# Nanobody variants against a SleB domain protein

The target is a cell wall hydrolase SleB domain-containing protein.

Target sequence: MLIQGAILCLAMNIYHEARGEPVKGQIAVGTVTMNRANWDVKEICPVVYAPKQFSWTSLHKHPHRHPPQHDKSWQRAQRLAQWIVEGKLADVTKGATFFHAHSARPAWRHAFQRTVVIGNHVFYASR

Starting nanobody, numbered sequentially along the chain: DVQLQASGGGSVQAGGSLRLSCVASQNMSDIKIVGWYRQVPGSQRERVALIRVGFTDYAGSVEGRFTISRDNAKNSIYLQMNNLKPEDSAVYYCRALRSSDYWGQGTQVTVSS

Structure prediction before any mutation:
Amino acid sequence: MLIQGAILCLAMNIYHEARGEPVKGQIAVGTVTMNRANWDVKEICPVVYAPKQFSWTSLHKHPHRHPPQHDKSWQRAQRLAQWIVEGKLADVTKGATFFHAHSARPAWRHAFQRTVVIGNHVFYASR
Amino acid sequence: DVQLQASGGGSVQAGGSLRLSCVASQNMSDIKIVGWYRQVPGSQRERVALIRVGFTDYAGSVEGRFTISRDNAKNSIYLQMNNLKPEDSAVYYCRALRSSDYWGQGTQVTVSS
Repeated sequence: MLIQGAILCLAMNIYHEARGEPVKGQIAVGTVTMNRANWDVKEICPVVYAPKQFSWTSLHKHPHRHPPQHDKSWQRAQRLAQWIVEGKLADVTKGATFFHAHSARPAWRHAFQRTVVIGNHVFYASR
Repeated sequence: DVQLQASGGGSVQAGGSLRLSCVASQNMSDIKIVGWYRQVPGSQRERVALIRVGFTDYAGSVEGRFTISRDNAKNSIYLQMNNLKPEDSAVYYCRALRSSDYWGQGTQVTVSS
């Protein structure tokens, strides 16, 4: 069973994309990741590490190296990832598959439907 | 260990209907994520329909034609498939996710034009 490895991939994405956000925002980023993976456990790691999907994966020298175990943000990311994968948390993003920081103006945002703003992130679903 | 037994597949002409059933070996009322996926040989499996807490997802290609449901009293998950098209032909797998990811053995659906 690959579920624990998939949980760690999801936690990596939460950590790098949202560790400074409120908990609801961290749940939202994790849920977007699951929505892109079609809630298929086998697809979580591929979605996180696919080229050009999440910029932190190309910007970090060692994108697969886990944060230190004593990092409280990493501990929280892992706990949230587990709850999200187990389906214990509601989808606060209304099915979103994209997001950007509030300060960013990515060109793609015009092609999608805005669903919610949580913390510093704006979330979007496919039309 | 949860075992899922899928059934209800078969051959049908385009425009027809089928109802898939999936029976769990254990009580499934605490399982929050259940769904149906399908796979054509040589392709990645595709989410067809998924029940999550407060949210039911459908693939765009089946929305309005397929309905997922669950009956916890019968430990069962269903997929009602109406207005079937040849592109719906696939092996359909039911799925339940708790602490582990459980999949049924699959049931073949074949839609002839």

Every structure and binding effect described here is a computational prediction, not a measurement.

## Variant 1

Q: Indicate whether replacing the binder's aspartate 57 with serine and leucine 97 with phenylalanine raises, lowers or preserves predicted binding.

A: Lowers it, so the starting design remains the parent. There, Asp57 in CDR2 grazes the target's Trp39, while Leu97 in CDR3 packs against the target's Val41 and Val85. The variant has no reliable pose. A rigid ring may fit poorly between those valines, but the two replacements cannot be judged separately.

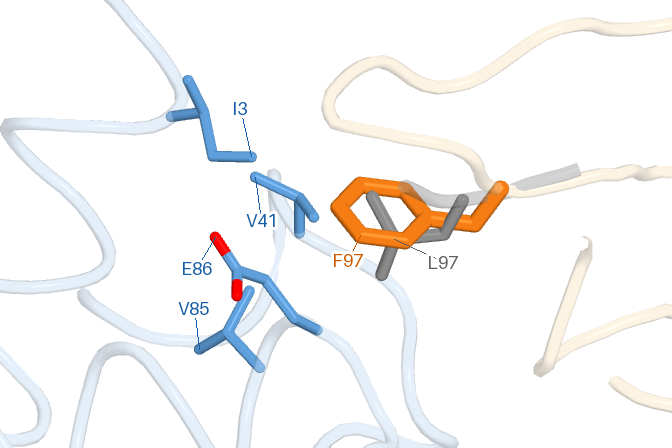
Leucine 97 to phenylalanine near the target's Ile3, Val41, Val85 and Glu86, with the old side chain gray, the new one orange and target residues blue. The close-ups each come from a single predicted structure, whose polar contacts are dashed; only those that persist from model to model count as bonds in the text.

## Variant 2

Q: Could you tell me whether arginine 52 to glycine is likely to hurt the interaction?

A: Yes, it likely hurts it badly. The parent's Arg52, in CDR2, hydrogen-bonds to the target's Asn35, lies against Trp39 and forms a salt bridge with Asp91. Glycine offers neither reach nor charge, and the complex can no longer be modelled with confidence. This lone replacement suggests that Arg52 is an anchor.

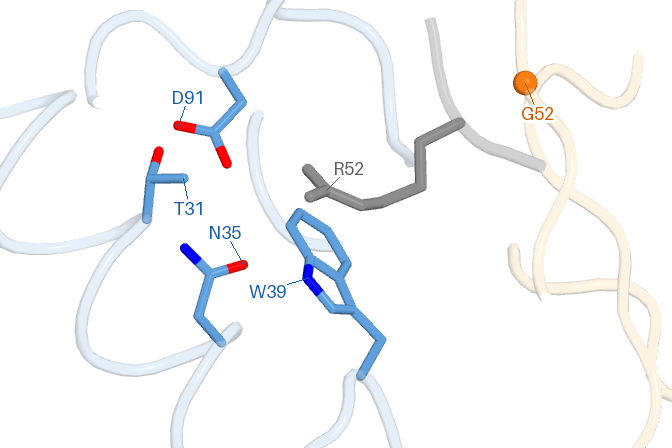
Arginine 52 to glycine, overlaid on the parent's pose, with the target's Asn35, Trp39 and Asp91.

## Variant 3

Q: Is this binder improved by serine 99 to threonine?

A: It appears not; predicted binding hardly changes. Ser99 in CDR3 brushes the target's Ile3, and threonine brushes Glu86 as well. The added methyl group probably buries too little surface to matter, and the parent stays.

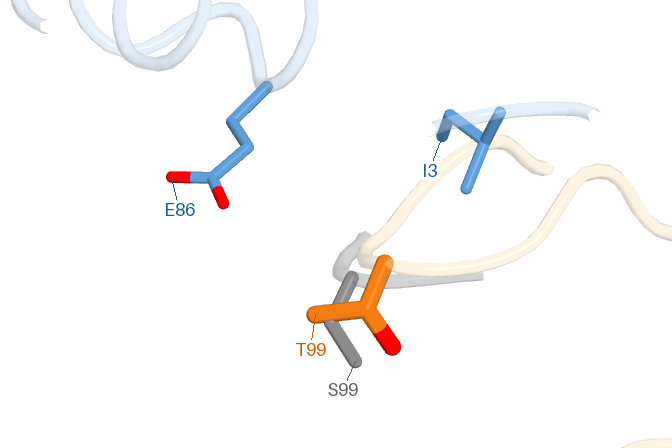
Serine 99 to threonine beside the target's Ile3 and Glu86.

## Variant 4

Q: I only have budget for variants that improve binding. Does lysine 32 to serine with leucine 97 to methionine qualify?

A: It qualifies; predicted binding goes up, and this becomes the parent. In CDR1, Ser32 rests on the target's Gly87 just as lysine did. Met97 keeps the contact with the target's Val85 and trades Val41 for Ile3. Its flexible chain may suit this hydrophobic patch better than branched leucine, though either replacement could supply the gain.

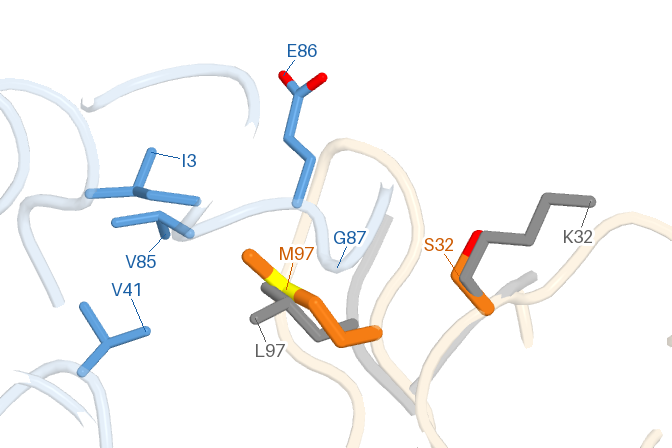
Leucine 97 to methionine and lysine 32 to serine, with the target's Ile3, Val41, Val85 and Gly87.

## Variant 5

Q: Indicate whether arginine 52 to phenylalanine with methionine 97 to tryptophan raises, lowers or preserves predicted binding.

A: Lowers it sharply, and no dependable pose emerges. Phenylalanine cannot reproduce arginine's bonds to the target's Asn35 and Asp91, and tryptophan may be too bulky for methionine's place against Ile3 and Val85. Losing the arginine could be explanation enough, given variant 2.

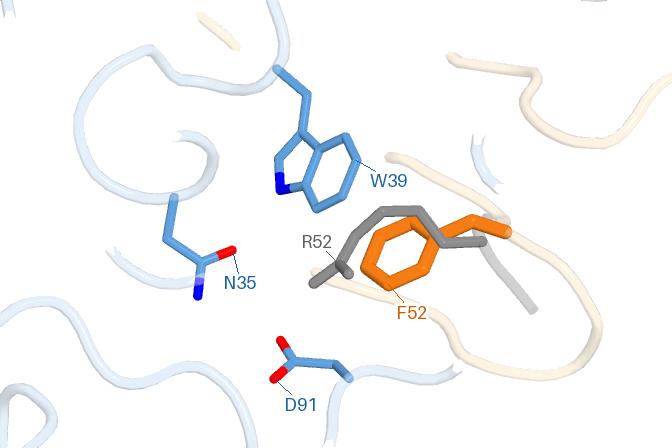
Arginine 52 to phenylalanine, overlaid on the parent's pose, with the target's Asn35, Trp39 and Asp91.

## Variant 6

Q: Would you say that leucine 50 to methionine with aspartate 101 to methionine is likely to hurt the interaction?

A: Yes, it likely hurts it a great deal. Met50 in CDR2 packs on the target's Trp39 as leucine did, and Met101 in CDR3 removes a like-charge pairing with the target's Asp40, which it only skims. That sounds harmless, but the binder's framework loses its grip: Arg45 gives up its salt bridge to Asp40, and Arg47 leaves the target's Asn38. Those losses may outweigh any relief from repulsion.

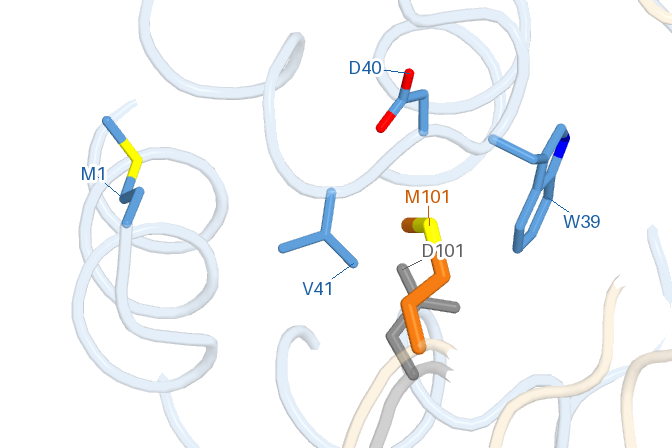
Aspartate 101 to methionine near the target's Trp39, Asp40 and Val41.

## Variant 7

Q: Is this binder improved by serine 32 to tyrosine with arginine 95 to tyrosine?

A: It appears not; predicted binding is far worse, with no trustworthy pose. The parent's Arg95, in CDR3, hydrogen-bonds to the backbone of the target's Trp39, a bond that tyrosine may be unable to reach. A ring at 32 might also crowd the target's Gly87. Either could be responsible.

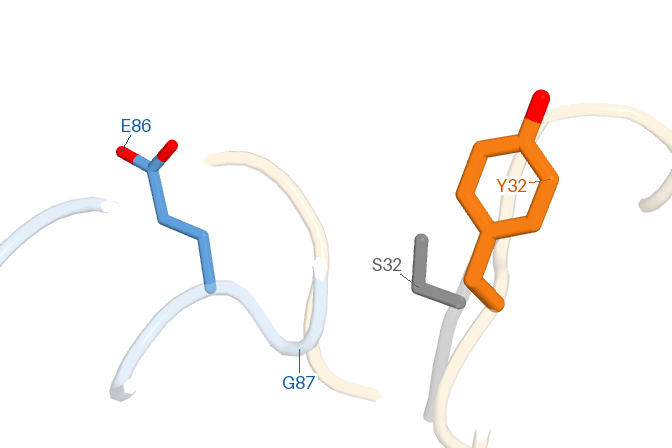
Serine 32 to tyrosine, overlaid on the parent's pose, with the target's Glu86 and Gly87.

## Variant 8

Q: My budget covers only improvements. Does leucine 50 to glutamine with arginine 52 to serine qualify?

A: It doesn't; predicted binding drops steeply, and the pose becomes uncertain. Both original side chains pack on the target's Trp39. Glutamine brings a polar amide to that ring, while serine is short and uncharged, so the salt bridge to Asp91 has no substitute.

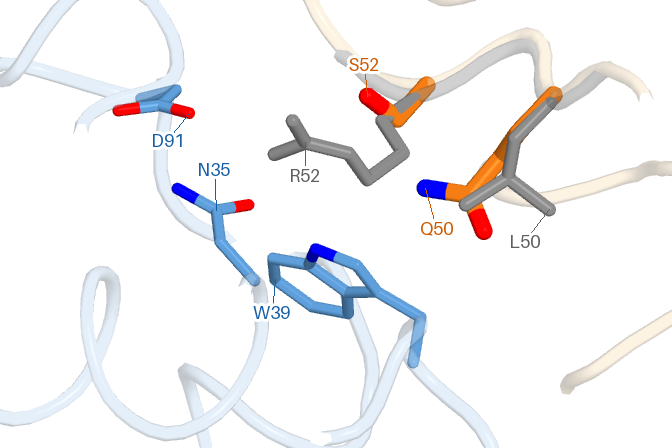
Arginine 52 to serine and leucine 50 to glutamine, overlaid on the parent's pose, with the target's Asn35, Trp39 and Asp91.

## Variant 9

Q: Indicate whether isoleucine 33 to leucine raises, lowers or preserves predicted binding.

A: Raises it, giving a new parent. Ile33 in CDR1 packs on the target's Trp39 and Gly87, whereas leucine touches these, Val85 and Glu86 only lightly. The gains appear nearby: the binder's Ser32 moves from Gly87 to Lys88, and its Val53 adds packing on Lys88 and a backbone-to-backbone hydrogen bond with Gly87. Moving the side chain's branch point outward plausibly lets both CDRs settle against this target loop.

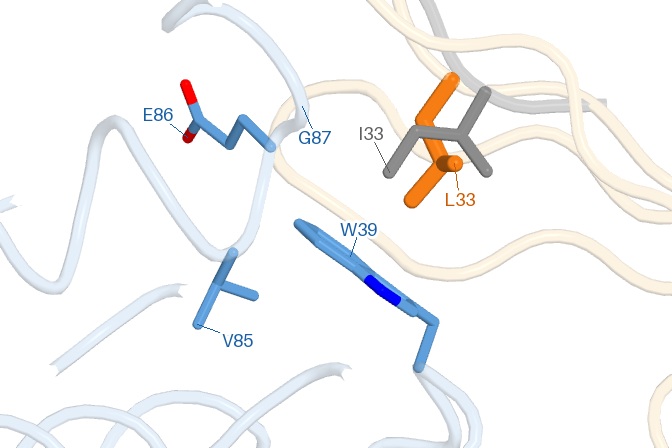
Isoleucine 33 to leucine among the target's Trp39, Val85, Glu86 and Gly87.

## Variant 10

Q: Could you let me know whether aspartate 30 to asparagine with serine 100 to aspartate is likely to hurt the interaction?

A: No, it probably stays the same, and the parent is kept. Position 30 in CDR1 makes no lasting target contact with either residue. Asp100 in CDR3 gains only a glancing touch on the target's Met1 and Ile3, whose nonpolar side chains offer a carboxylate little.

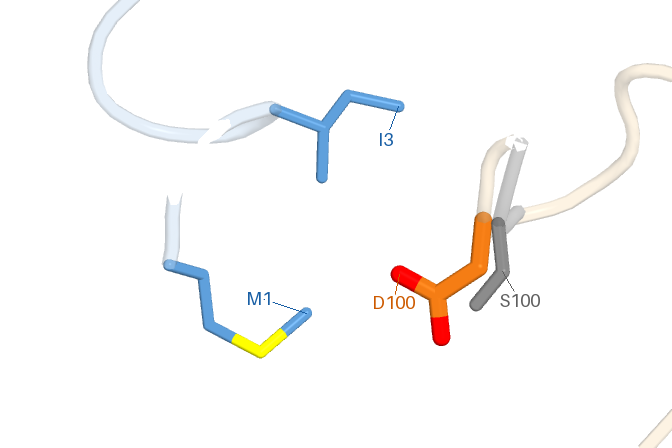
Serine 100 to aspartate near the target's Met1 and Ile3.

## Variant 11

Q: Is this binder improved by methionine 28 to isoleucine with serine 100 to aspartate?

A: It appears not; the prediction is about level. Position 28 in CDR1 has no steady hold on the target before or after, and Asp100 just grazes the target's Met1. The binder's Arg52 picks up packing on Gly87, without evident benefit. Neither replacement is carried forward.

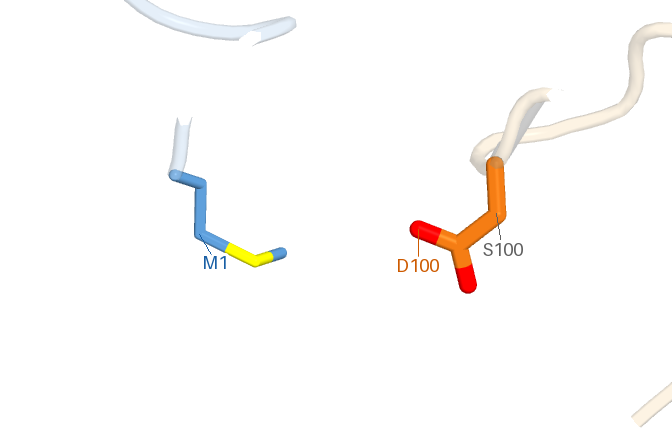
Serine 100 to aspartate beside the target's Met1.

## Variant 12

Q: I can only pay for better binders. Does valine 53 to alanine with phenylalanine 55 to alanine qualify?

A: It qualifies; predicted binding goes up, and this becomes the parent. In CDR2, Ala53 keeps the backbone bond to the target's Gly87 but sheds valine's packing on Lys88, Leu89 and Ala90. Ala55 abandons phenylalanine's contacts with the target's Asp91, Lys94 and Gly95. The binder's Arg52 gains Gly87 and loses its Asn35 bond and its packing on Asp91, though the salt bridge survives. These mostly lost contacts do not explain the improvement; perhaps a slimmer loop sits with less strain.

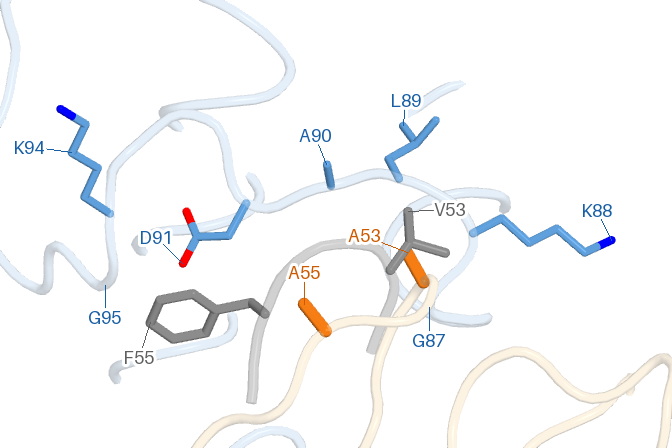
Valine 53 and phenylalanine 55 to alanine, along the target's Gly87 to Asp91, Lys94 and Gly95.

## Variant 13

Q: Indicate whether leucine 33 to isoleucine with arginine 52 to lysine raises, lowers or preserves predicted binding.

A: Lowers it greatly. Lys52 still lies on the target's Trp39 but loses Gly87 and the salt bridge to Asp91, so positive charge alone seems insufficient. Ile33 adds packing on Trp39 and Glu86, while the binder's Ser32 slips from Lys88 back to Gly87. Since this also reverses variant 9, both replacements may contribute.

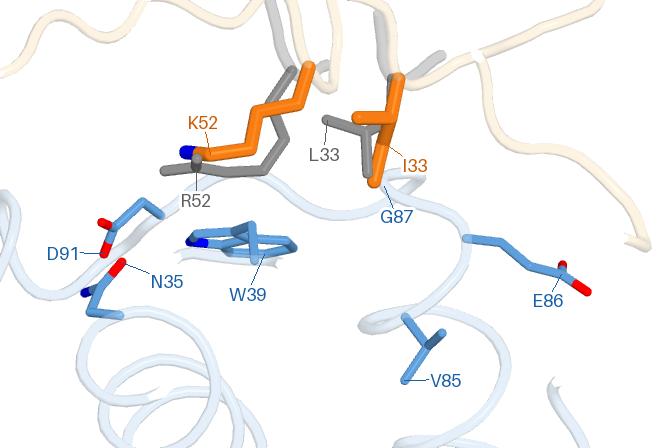
Leucine 33 to isoleucine and arginine 52 to lysine, with the target's Trp39, Glu86, Gly87 and Asp91.

## Variant 14

Q: Would you expect arginine 98 to lysine to hurt the interaction?

A: No, it probably stays the same. At this CDR3 position, either side chain makes only faint contact with the target's Glu86. With the charge preserved and no salt bridge at stake, the swap seems to cost little, and the parent stands.

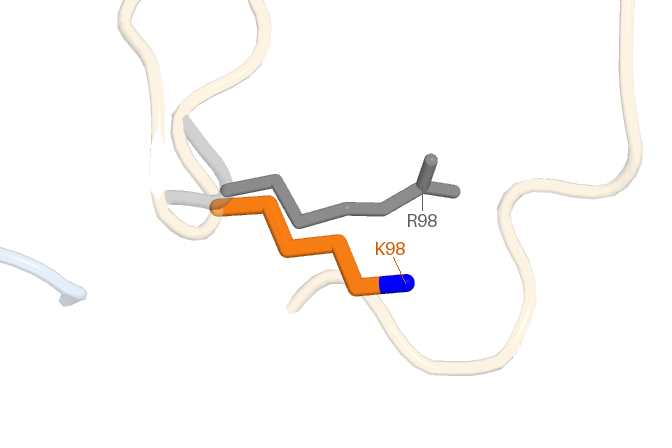
Arginine 98 to lysine, with no target residue near enough to be drawn.

## Variant 15

Q: Is this binder improved by leucine 33 to isoleucine with leucine 50 to glutamate?

A: It appears not; predicted binding worsens severely, and the binder finds no convincing placement. The parent's Leu33 rests on the target's Gly87, and its Leu50 on Trp39. Earlier designs hold a pose with Ile33, so suspicion falls more on glutamate, which would bury a charge against the tryptophan ring.

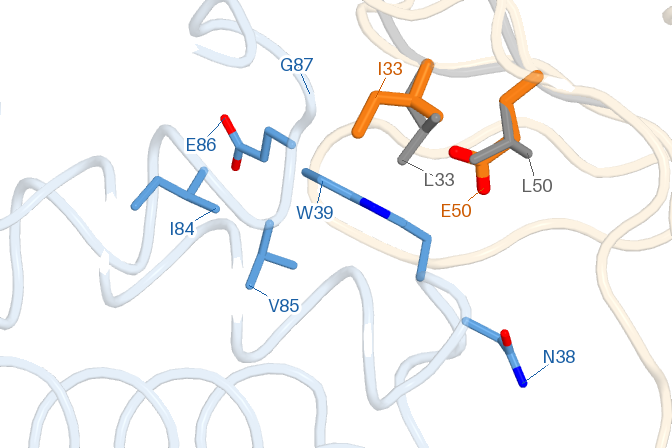
Leucine 33 to isoleucine and leucine 50 to glutamate, overlaid on the parent's pose, with the target's Trp39 and Gly87.

## Variant 16

Q: I only have budget for gains. Does serine 32 to asparagine with alanine 53 to asparagine qualify?

A: It doesn't; predicted binding is flat, so the parent stays. Asn32 adds the target's Gly87 to serine's contact with Lys88. Asn53 keeps the backbone bond and packs on Lys88 and Leu89, but the binder's Leu33 lets go of Gly87. The amides seem to redistribute contact without improving the fit.

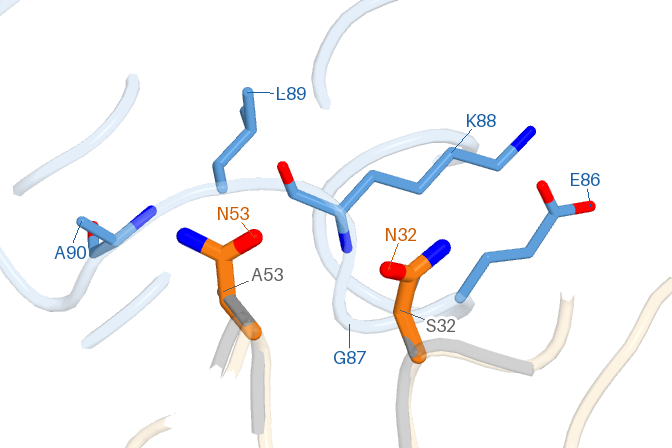
Alanine 53 and serine 32 to asparagine, near the target's Gly87, Lys88 and Leu89.

## Variant 17

Q: Indicate whether alanine 53 to glycine raises, lowers or preserves predicted binding.

A: Preserves it, and alanine is retained. The hydrogen bond to the target's Gly87 runs through the backbone, so it survives without a side chain. The binder's Arg52 trades its packing on Gly87 for a renewed bond to Asn35, apparently an even exchange.

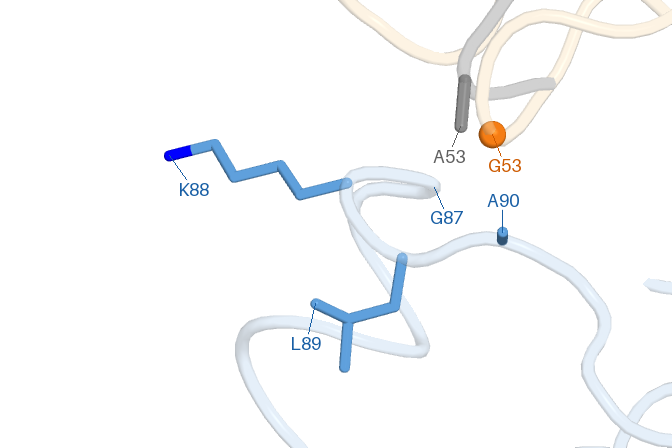
Alanine 53 to glycine beside the target's Gly87, Lys88, Leu89 and Ala90.

## Variant 18

Q: Could you tell me whether leucine 50 to valine with arginine 95 to isoleucine is likely to hurt the interaction?

A: Yes, it likely hurts it heavily, leaving no credible pose. Both positions engage the target's Trp39. Valine may fall short of the ring that leucine covers, and isoleucine's side chain cannot donate arginine's hydrogen bond to the backbone. Their separate costs remain unknown.

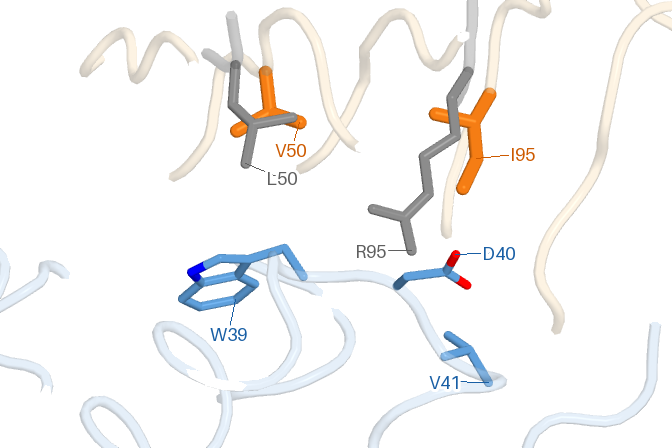
Arginine 95 to isoleucine and leucine 50 to valine, overlaid on the parent's pose, with the target's Trp39, Asp40 and Val41.

## What the target wants

The best design overall is variant 12, which carries Ser32, Leu33, Ala53, Ala55 and Met97. It is predicted to bind far better than the starting nanobody, with a confidently modelled interface.

Its sequence: DVQLQASGGGSVQAGGSLRLSCVASQNMSDISLVGWYRQVPGSQRERVALIRAGATDYAGSVEGRFTISRDNAKNSIYLQMNNLKPEDSAVYYCRAMRSSDYWGQGTQVTVSS

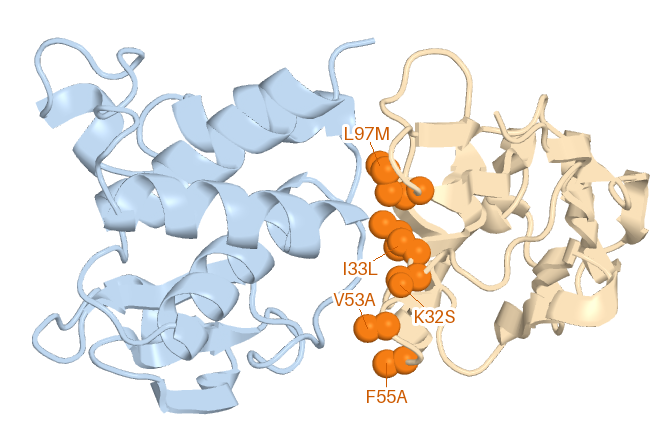
The whole final complex, with the target pale blue, the binder pale orange and side chains that differ from the start as orange spheres.

The predictions favor a binder that surrounds the target's Trp39, with Leu50 and Arg52 packed against it and Arg95 and framework Tyr37 bonded to its backbone. Arg52, which also pairs with the target's Asp91, has the clearest support, since removing it alone is very costly. Leu50 and Arg95 look worth keeping too, although they are only ever replaced alongside something else. In the framework, Arg45 pairs with the target's Asp40, Arg47 rests on Asn38, and Gln44 hydrogen-bonds to Glu43.

Along the target's Gly87 and Lys88, the predictions favor modest side chains: serine or asparagine at 32, leucine over isoleucine at 33, and little bulk at 53 and 55, with the backbone of 53 bonded to Gly87. The patch formed by the target's Ile3 and Val85 appears to suit a flexible hydrophobic residue such as Met97.

The predictions argue against giving up Arg52, even for lysine, and more tentatively against polar residues at 50 and aromatic rings at 32, 95 or 97. The replacements tried at 28, 30 and 98 to 100 make little difference. Finally, neither adding contacts nor removing an apparent repulsion, such as that between the binder's Asp101 and the target's Asp40, guarantees better predicted binding.